Recognition of an Amycolatopsis HK97 gp10 family phage protein by a minibinder

A tryptophan on one helix was the largest side chain at the binding site of this target, an HK97 gp10 family phage protein from Amycolatopsis. The site combined helices with an exposed strand edge, which paired with the first strand of a 94-residue minibinder. All structures and binding effects described here were computed, not measured.

Target sequence: MARYEPDSAGFTRLATSRRVSRHMTGVVGRYWADELRALAPTLFHRNTGEYIDSITVEPTVVEINGLPRAAVIIAANTRYAAILEIGSKDIDVPPRPLTKLLDRIEDADPGQARKHRG

Starting binder, the first baseline: GFSKKERKKIKKEAKKVLKKLRKKGKLKKGPAIIFVFDPEKLKPYPFESEEEIESFFDELDELYEGGYDLPKEILEILKSLIYPFFVEDDDDDD

Predicted structure:
């Protein structure tokens, strides 16, 4: 009880402070962007360096019910990034680097029973 | 975690943020992943101050910058603090 019962407003202020938000987005954003950089060359070989060099980490804020939440955007900023996810008439089976990164992240939700990967 | 209604709102707000960043020239048109911090995920840890939370992330950052592999338990914490969303910035047919 005592170790875990700050009032709700106090905990919310602590967990959403600018200092905490900056550290969280910096550490988390850099880690997952580096994972995308490592993942891309295992999925496709054409123009992989340009794709890797275009990856950005953009800190931002998303408001949910009037409350700001720290967020970070990871994107590849080449003109062909969408084709790698969606495909085109010339690419039937796209490599989907962002989708596969998402799969790695979602498999790691420790608060939920996810399908076993074994 | 975020409720189903909260997740819909987050995805909608994320699309707005992507459009704004694209207009500013910070992002090109295309899909992205947005990670939204879930402060409820910090509740199981006995943090009592901003300094304790910052020290936690500073320690993780030092281990990562030092080239050490993070222990699996710490890596799971890093993954659990966020809710990821795959967001396309096409505004037709979501």
């Amino acid at each position: 009880m005592a170790r875990y019962e700050p009032d709700s407003a106090g905990f919310t202020r602590l967990a959403t402070s600018r200092r905490v938000s900056r550290h969280m987005t910096g550490v988390v954003g850099r880690y997952w962007a580096d994972e995308l950089r490592a993942l891309a060359p295992t999925l496709f070989h054409r123009n992989t360096g340009e794709y890797i060099d275009s990856i950005t980490v953009e800190p931002t804020v998303v408001e949910i019910n009037g409350l700001p939440r720290a967020a970070v955007i990871i994107a590849a900023n080449t003109r062909y990034a969408a084709i790698l996810e969606i495909g085109s008439k010339d690419i039937d089976v796209p490599p989907r680097p962002l989708t596969k990164l998402l799969d790695r992240i979602e498999d790691a939700d420790p608060g939920q029973a996810r399908k076993h990967r074994g | 975690g975020f409720s189903k209604k909260e997740r819909k709102k987050i995805k909608k707000e994320a699309k707005k943020v992507l459009k704004k960043l694209r207009k500013k020239g910070k992002l090109k048109k295309g899909p992205a992943i947005i990670f939204v911090f879930d402060p409820e995920k910090l509740k199981p840890y006995p943090f009592e101050s901003e300094e304790e939370i910052e020290s936690f992330f500073d320690e993780l950052d030092e281990l990562y910058e030092g080239g050490y592999d993070l222990p699996k338990e710490i890596l799971e914490i890093l993954k659990s603090l966020i809710y990821p969303f795959f967001v396309e910035d096409d505004d037709d047919d979501d």

In E13Q/L60A/D69E, binder Glu13 had rested on target Val62, while Leu60 and Asp69 had no steady partner. Prediction placed the variant level with the baseline, which was kept. Gln13 added a hydrogen bond to the backbone of target Glu63, but binder Lys9 lost one to target Asn65, perhaps offsetting it.

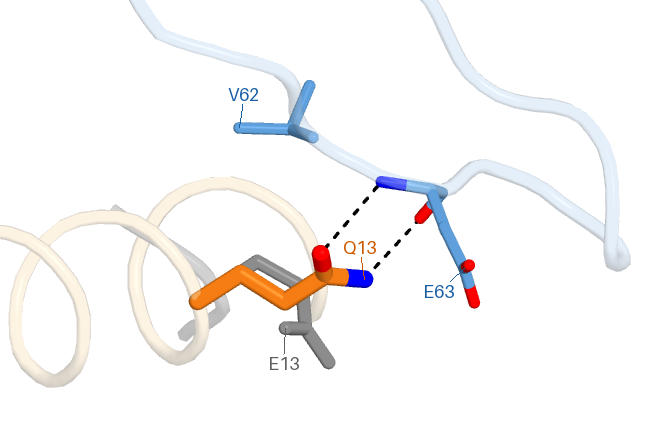
E13Q beside target Val62 and Glu63, with the old side chain gray, the new one orange and target residues blue. Throughout, dashed lines are the polar contacts of just the one model drawn; the text counts only contacts that most of the models share.

F37W/P44S replaced binder Phe37, a strand residue lying against target Ala15, Met24 and Ala70, and Pro44, which grazed target Arg3. The variant was predicted to bind about as well and was not adopted. Trp37 kept those contacts and reached target Val20, suggesting room for a larger ring but little reward.

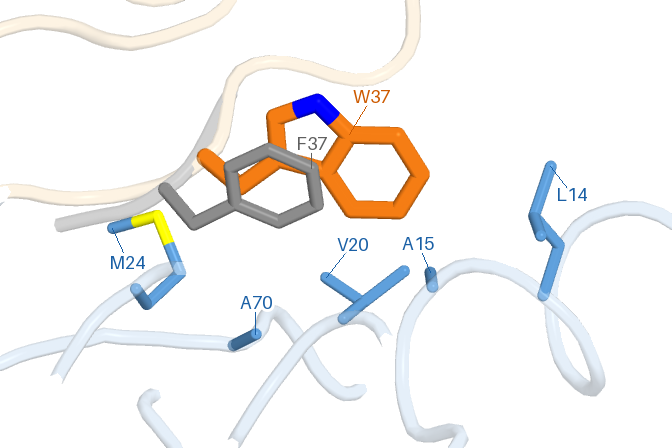
F37W with target Leu14, Ala15, Val20, Met24 and Ala70.

L42F/E76D/E88M altered peripheral binder residues: Leu42 had brushed target Tyr4 and Phe11, Glu76 target Ala108, and Glu88 target Ile86. The predicted effect was negligible, and the baseline stood. Met88 settled against target Glu85 and Ile86, while Phe42 and Asp76 found no partner.

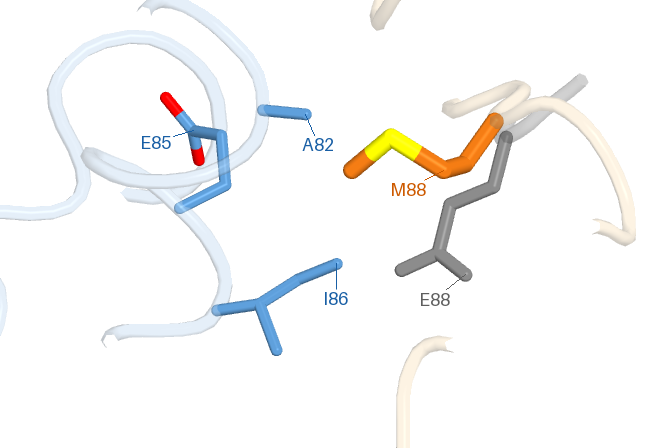
E88M with target Ala82, Glu85 and Ile86.

K9T/I33E removed binder Lys9, hydrogen-bonded to target Asn65, and Ile33, a strand residue nestled against target Leu98, Leu101 and Leu102. The variant ranked far below the baseline in predicted binding. The pose shifted, Thr9 lost the hydrogen bond, and Glu33 kept its backbone pairing with target Ile74 but left the leucines. A carboxylate facing that nonpolar patch was the likelier cause.

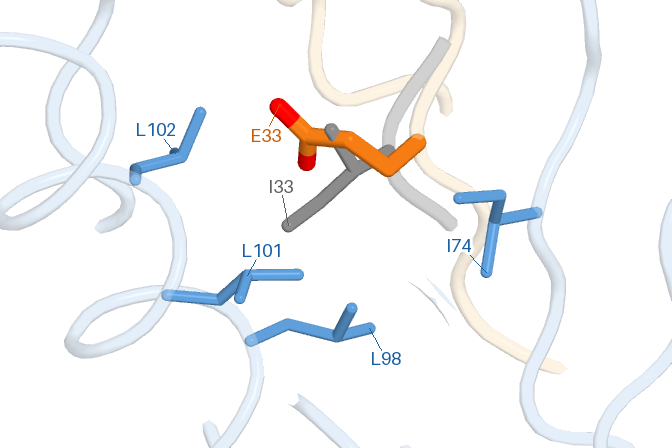
I33E with target Ile74, Leu98, Leu101 and Leu102.

A32E/F37L/L42K changed binder Ala32, which touched target Ala75, along with Phe37 on its nonpolar patch and the peripheral Leu42. The variant was expected to bind worse. Glu32 reached target Ile73 and Lys42 held nothing, while Leu37 kept target Ala15 but no longer packed against Met24 or Ala70. Since tryptophan had been tolerated, leucine may have been too small.

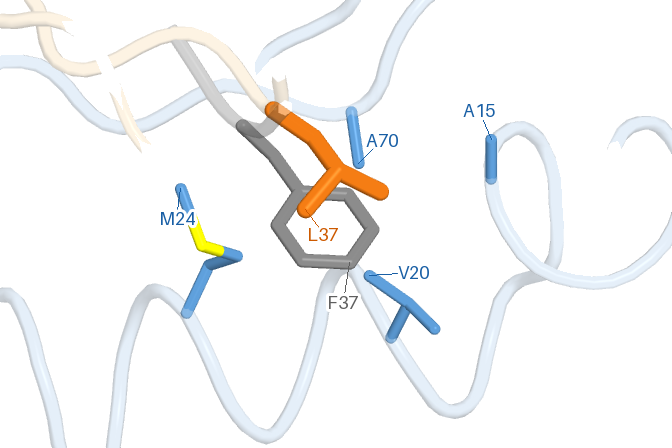
F37L with target Ala15, Val20, Met24 and Ala70.

In K43G/L75K/F86P, binder Lys43 had contacted target Tyr4 and Phe11, Leu75 target Tyr31, and Phe86 target Glu85, Leu98 and Leu102. The prediction was reduced binding. Gly43 and Lys75 only skimmed their partners, and Pro86, a poor fit for most strands, retained just Leu102. Any of these losses could have contributed.

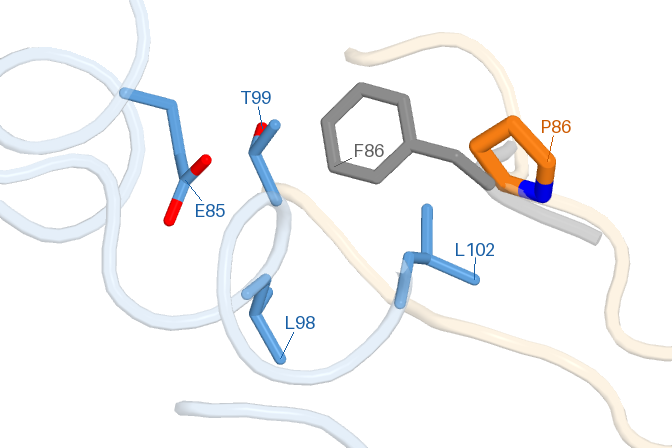
F86P with target Glu85, Leu98, Thr99 and Leu102.

E13Q/K41N/P44T changed binder Glu13 on target Val62, the unengaged Lys41, and Pro44 near target Arg3. Prediction placed this variant above the baseline, and it became the new one. The pose shifted, and Gln13 again bonded to the backbone of target Glu63, as its amide can and a carboxylate generally cannot. Yet E13Q had appeared earlier without benefit, and Asn41 and Thr44 made no steady contact, so the contacts did not fully explain the gain.

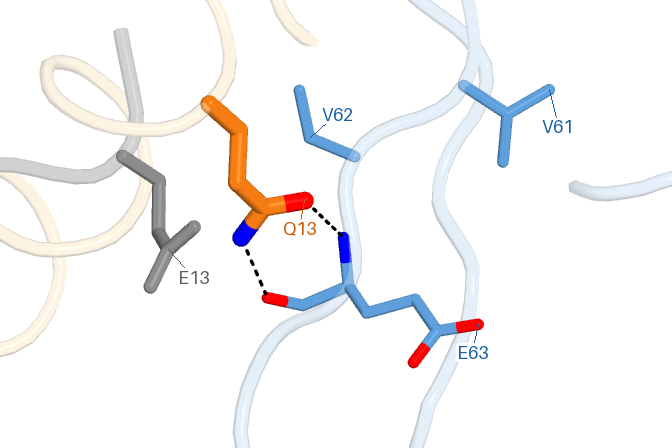
E13Q with target Val61, Val62 and Glu63.

G30I/D69E replaced binder Gly30, a strand residue that scarcely reached target Ala76, and the unengaged loop residue Asp69. The variant was predicted to bind better, and both mutations were carried forward. Ile30 packed against target Ala75 and Asn77, while Glu69 remained free. Isoleucine adds nonpolar surface and favors strand geometry, making G30I the likelier contributor, though it was never tested alone.

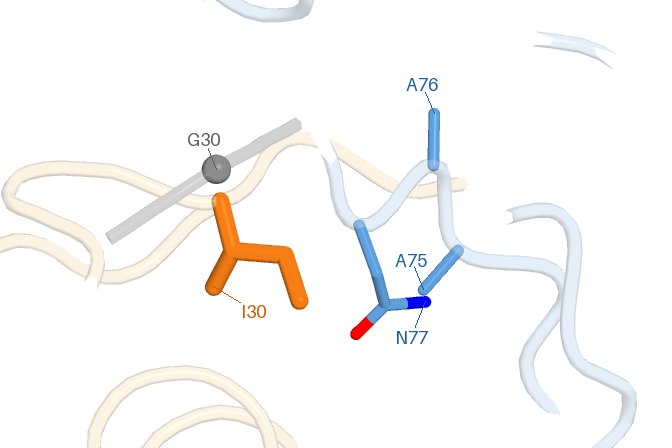
G30I with target Ala75, Ala76 and Asn77.

In F35E/E48Y/K79R, binder Phe35 had filled a pocket of target Val28, Trp32, Val72, Ile74 and Ile105. Binder Glu48 had grazed target Tyr4, and Lys79 had lain against target Trp32 and Ala108. The prediction was a large loss of binding. In a different pose, Glu35 kept only its backbone bond to target Val72, Tyr48 met target His23, and Arg79 lost its partners. The pocket probably could not accommodate a charge.

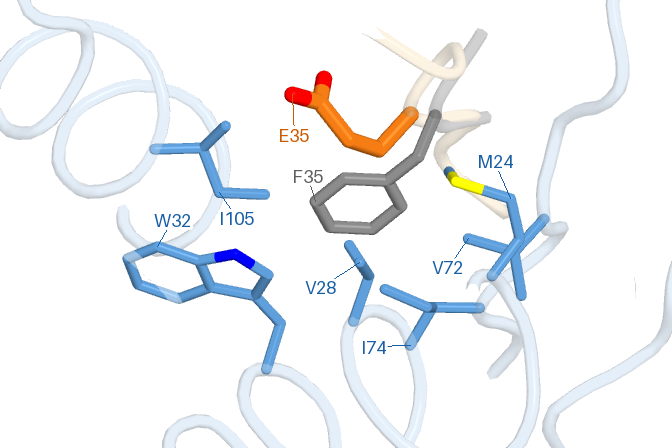
F35E with target Met24, Val28, Trp32, Val72, Ile74 and Ile105.

K9Q/L70Y changed binder Lys9, by then without a steady partner, and Leu70, a loop residue resting on target Tyr31. The variant fell below the baseline in predicted binding. Gln9 hydrogen-bonded to target Asn65, and Tyr70 moved to target His23 and Val27. Both binder residues 70 and 75 left Tyr31, a loss that may have outweighed the new bonds.

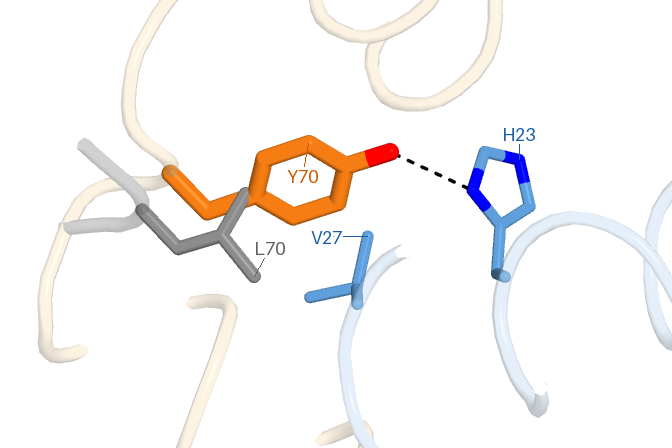
L70Y with target His23 and Val27, the old binder laid onto the new pose.

A32M/F35Y/D58N altered binder Ala32 beside target Ala75, Phe35 in its pocket, and Asp58, which formed a salt bridge with target Arg19. The variant was expected to bind far worse. Met32 added target Ile73, Tyr35 stayed in the pocket but lost target Val28, and Asn58 reduced the salt bridge to a hydrogen bond. A buried hydroxyl and the lost charge were both plausible causes.

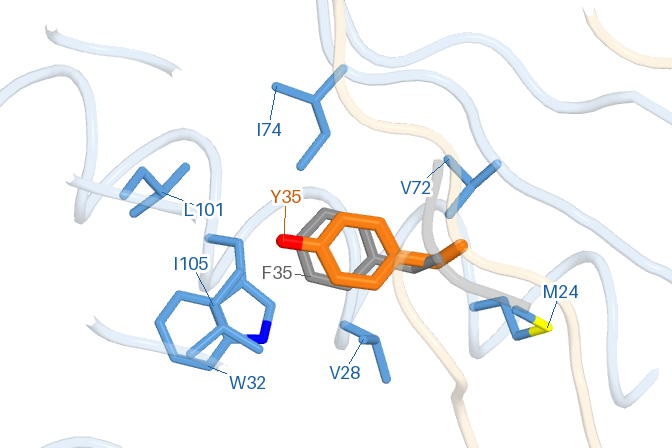
F35Y with target Met24, Val28, Trp32, Val72, Ile74, Leu101 and Ile105.

In I53V/L70Y, binder Ile53 had packed from its helix against target Tyr4 and Leu14, and Leu70 against target Tyr31. Weaker binding was predicted. The shorter Val53 no longer reached Leu14, and Tyr70 again traded Tyr31 for target Val27, so either mutation could have been responsible.

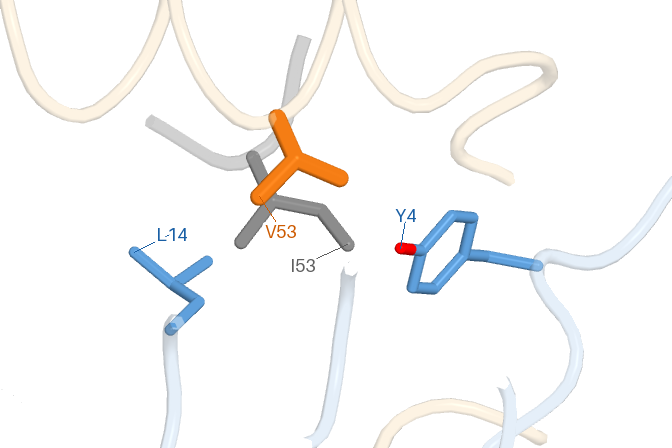
I53V with target Tyr4 and Leu14.

K43P/L70Y combined the same change at Leu70 with replacement of binder Lys43, which packed and hydrogen-bonded with target Arg3. Prediction placed it below the baseline. Pro43 made no steady contact, and Tyr70 turned to target His23 and Val27. Its recurrence beside different mutations implicated L70Y, perhaps because the bulkier ring rearranged the neighboring helix contacts.

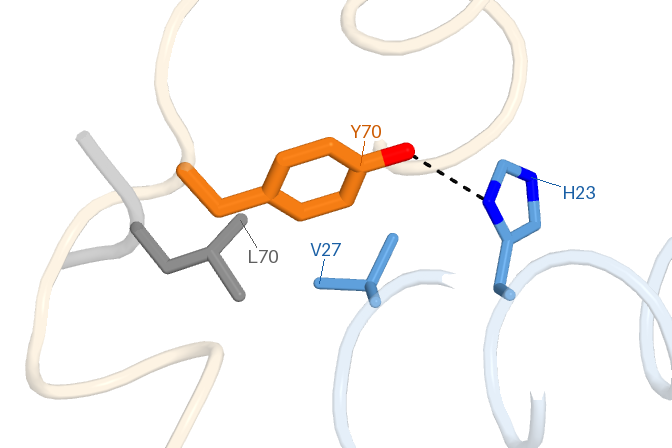
L70Y with target His23 and Val27, the old binder superimposed on the new pose.

D58Q/L70A/F86H changed binder Asp58, paired with target Arg19, Leu70 on target Tyr31, and Phe86 on target Glu85 and Leu98. The variant was predicted to bind worse. Gln58 touched Arg19 without a salt bridge, Ala70 reached nothing, and the more polar His86 moved to target Thr99 and Leu102. The cost may have been shared.

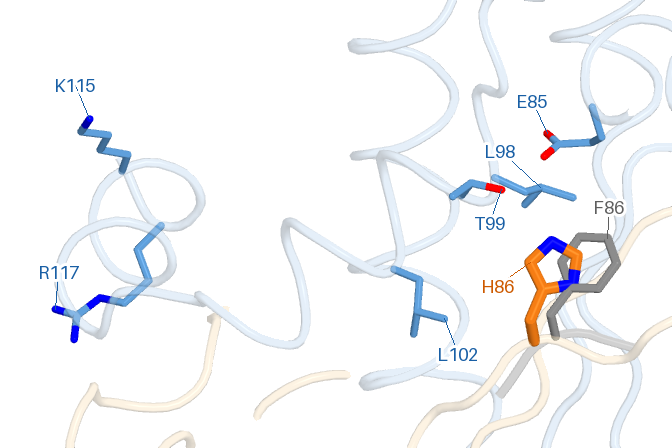
F86H with target Glu85, Leu98, Thr99, Leu102, Lys115 and Arg117.

In E6N/E48M/P84K, binder Glu6 had engaged target Ile64 and Asn65, Glu48 had brushed target Tyr4, and Pro84, in the second strand, had sat on target Leu102 and Ile105. The prediction was sharply reduced binding. No reliable pose emerged, so new contacts could not be read, although lysine would seem ill suited to that nonpolar surface.

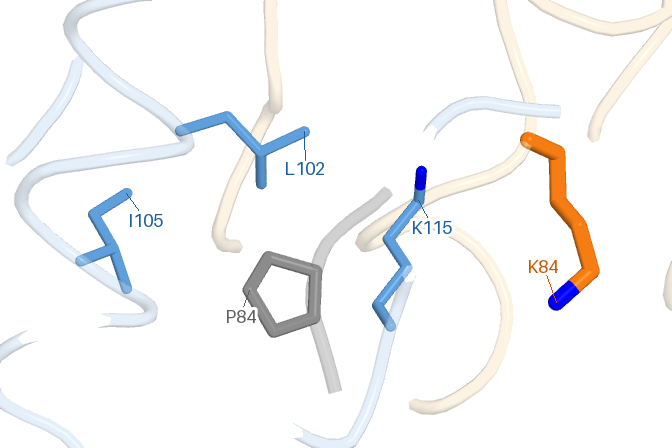
P84K with target Leu102, Ile105 and Lys115, the variant laid onto the earlier design's pose.

L18I/P31L/D58P replaced binder Leu18, loosely near target Ile73 and Ala75, and Asp58, the partner of target Arg19. It also replaced Pro31, which paired with the backbone of target Ala76 and packed against Ala81, Ala82, Glu85 and Leu98. The variant ranked far below the baseline in predicted binding. Ile18 packed on Ile73, but Leu31 kept only Ala82 and Glu85. Pro58 bonded through its backbone to target His23 and lost the salt bridge. Frayed strand pairing and a proline within a helix were both credible causes.

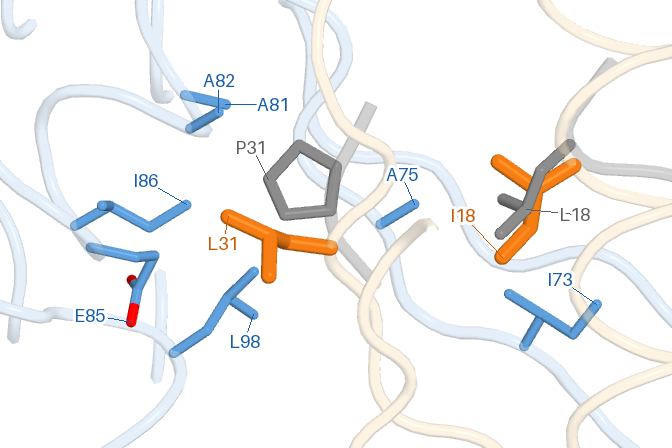
P31L and L18I with target Ile73, Ala75, Ala81, Ala82, Glu85, Ile86 and Leu98.

The best design carried E13Q/G30I/K41N/P44T/D69E. It had a confidently modelled interface and was predicted to bind far better than the starting binder.

Final sequence: GFSKKERKKIKKQAKKVLKKLRKKGKLKKIPAIIFVFDPENLKTYPFESEEEIESFFDELDELYEGGYELPKEILEILKSLIYPFFVEDDDDDD

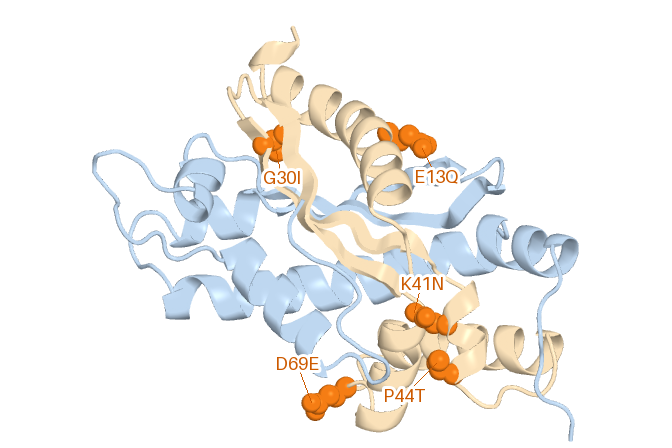
The final complex, with the target pale blue, the binder pale orange and side chains differing from the start as orange spheres.

Mutations always came in groups, so preferences at single positions remain inferences. The predictions favored a binder strand paired with target Ala70, Val72, Ile74 and Ala76 and presenting nonpolar side chains: isoleucine at 30, proline at 31, isoleucine at 33 for the leucine patch, phenylalanine at 35 beside target Trp32, and a large aromatic at 37. Around this core they favored binder Pro84 and Phe86 over the target's Leu98 to Ile105 helix, Ile53 on target Leu14, Leu70 and Leu75 on target Tyr31, and an acid at 58 opposite target Arg19. Glutamine at 13 was compatible with the best pose. The predictions disfavored charges at binder positions 33, 35 and 84, tyrosine at 35 or 70, and smaller side chains at 37, 53 or 70. New peripheral hydrogen bonds did not appear to repay lost nonpolar packing.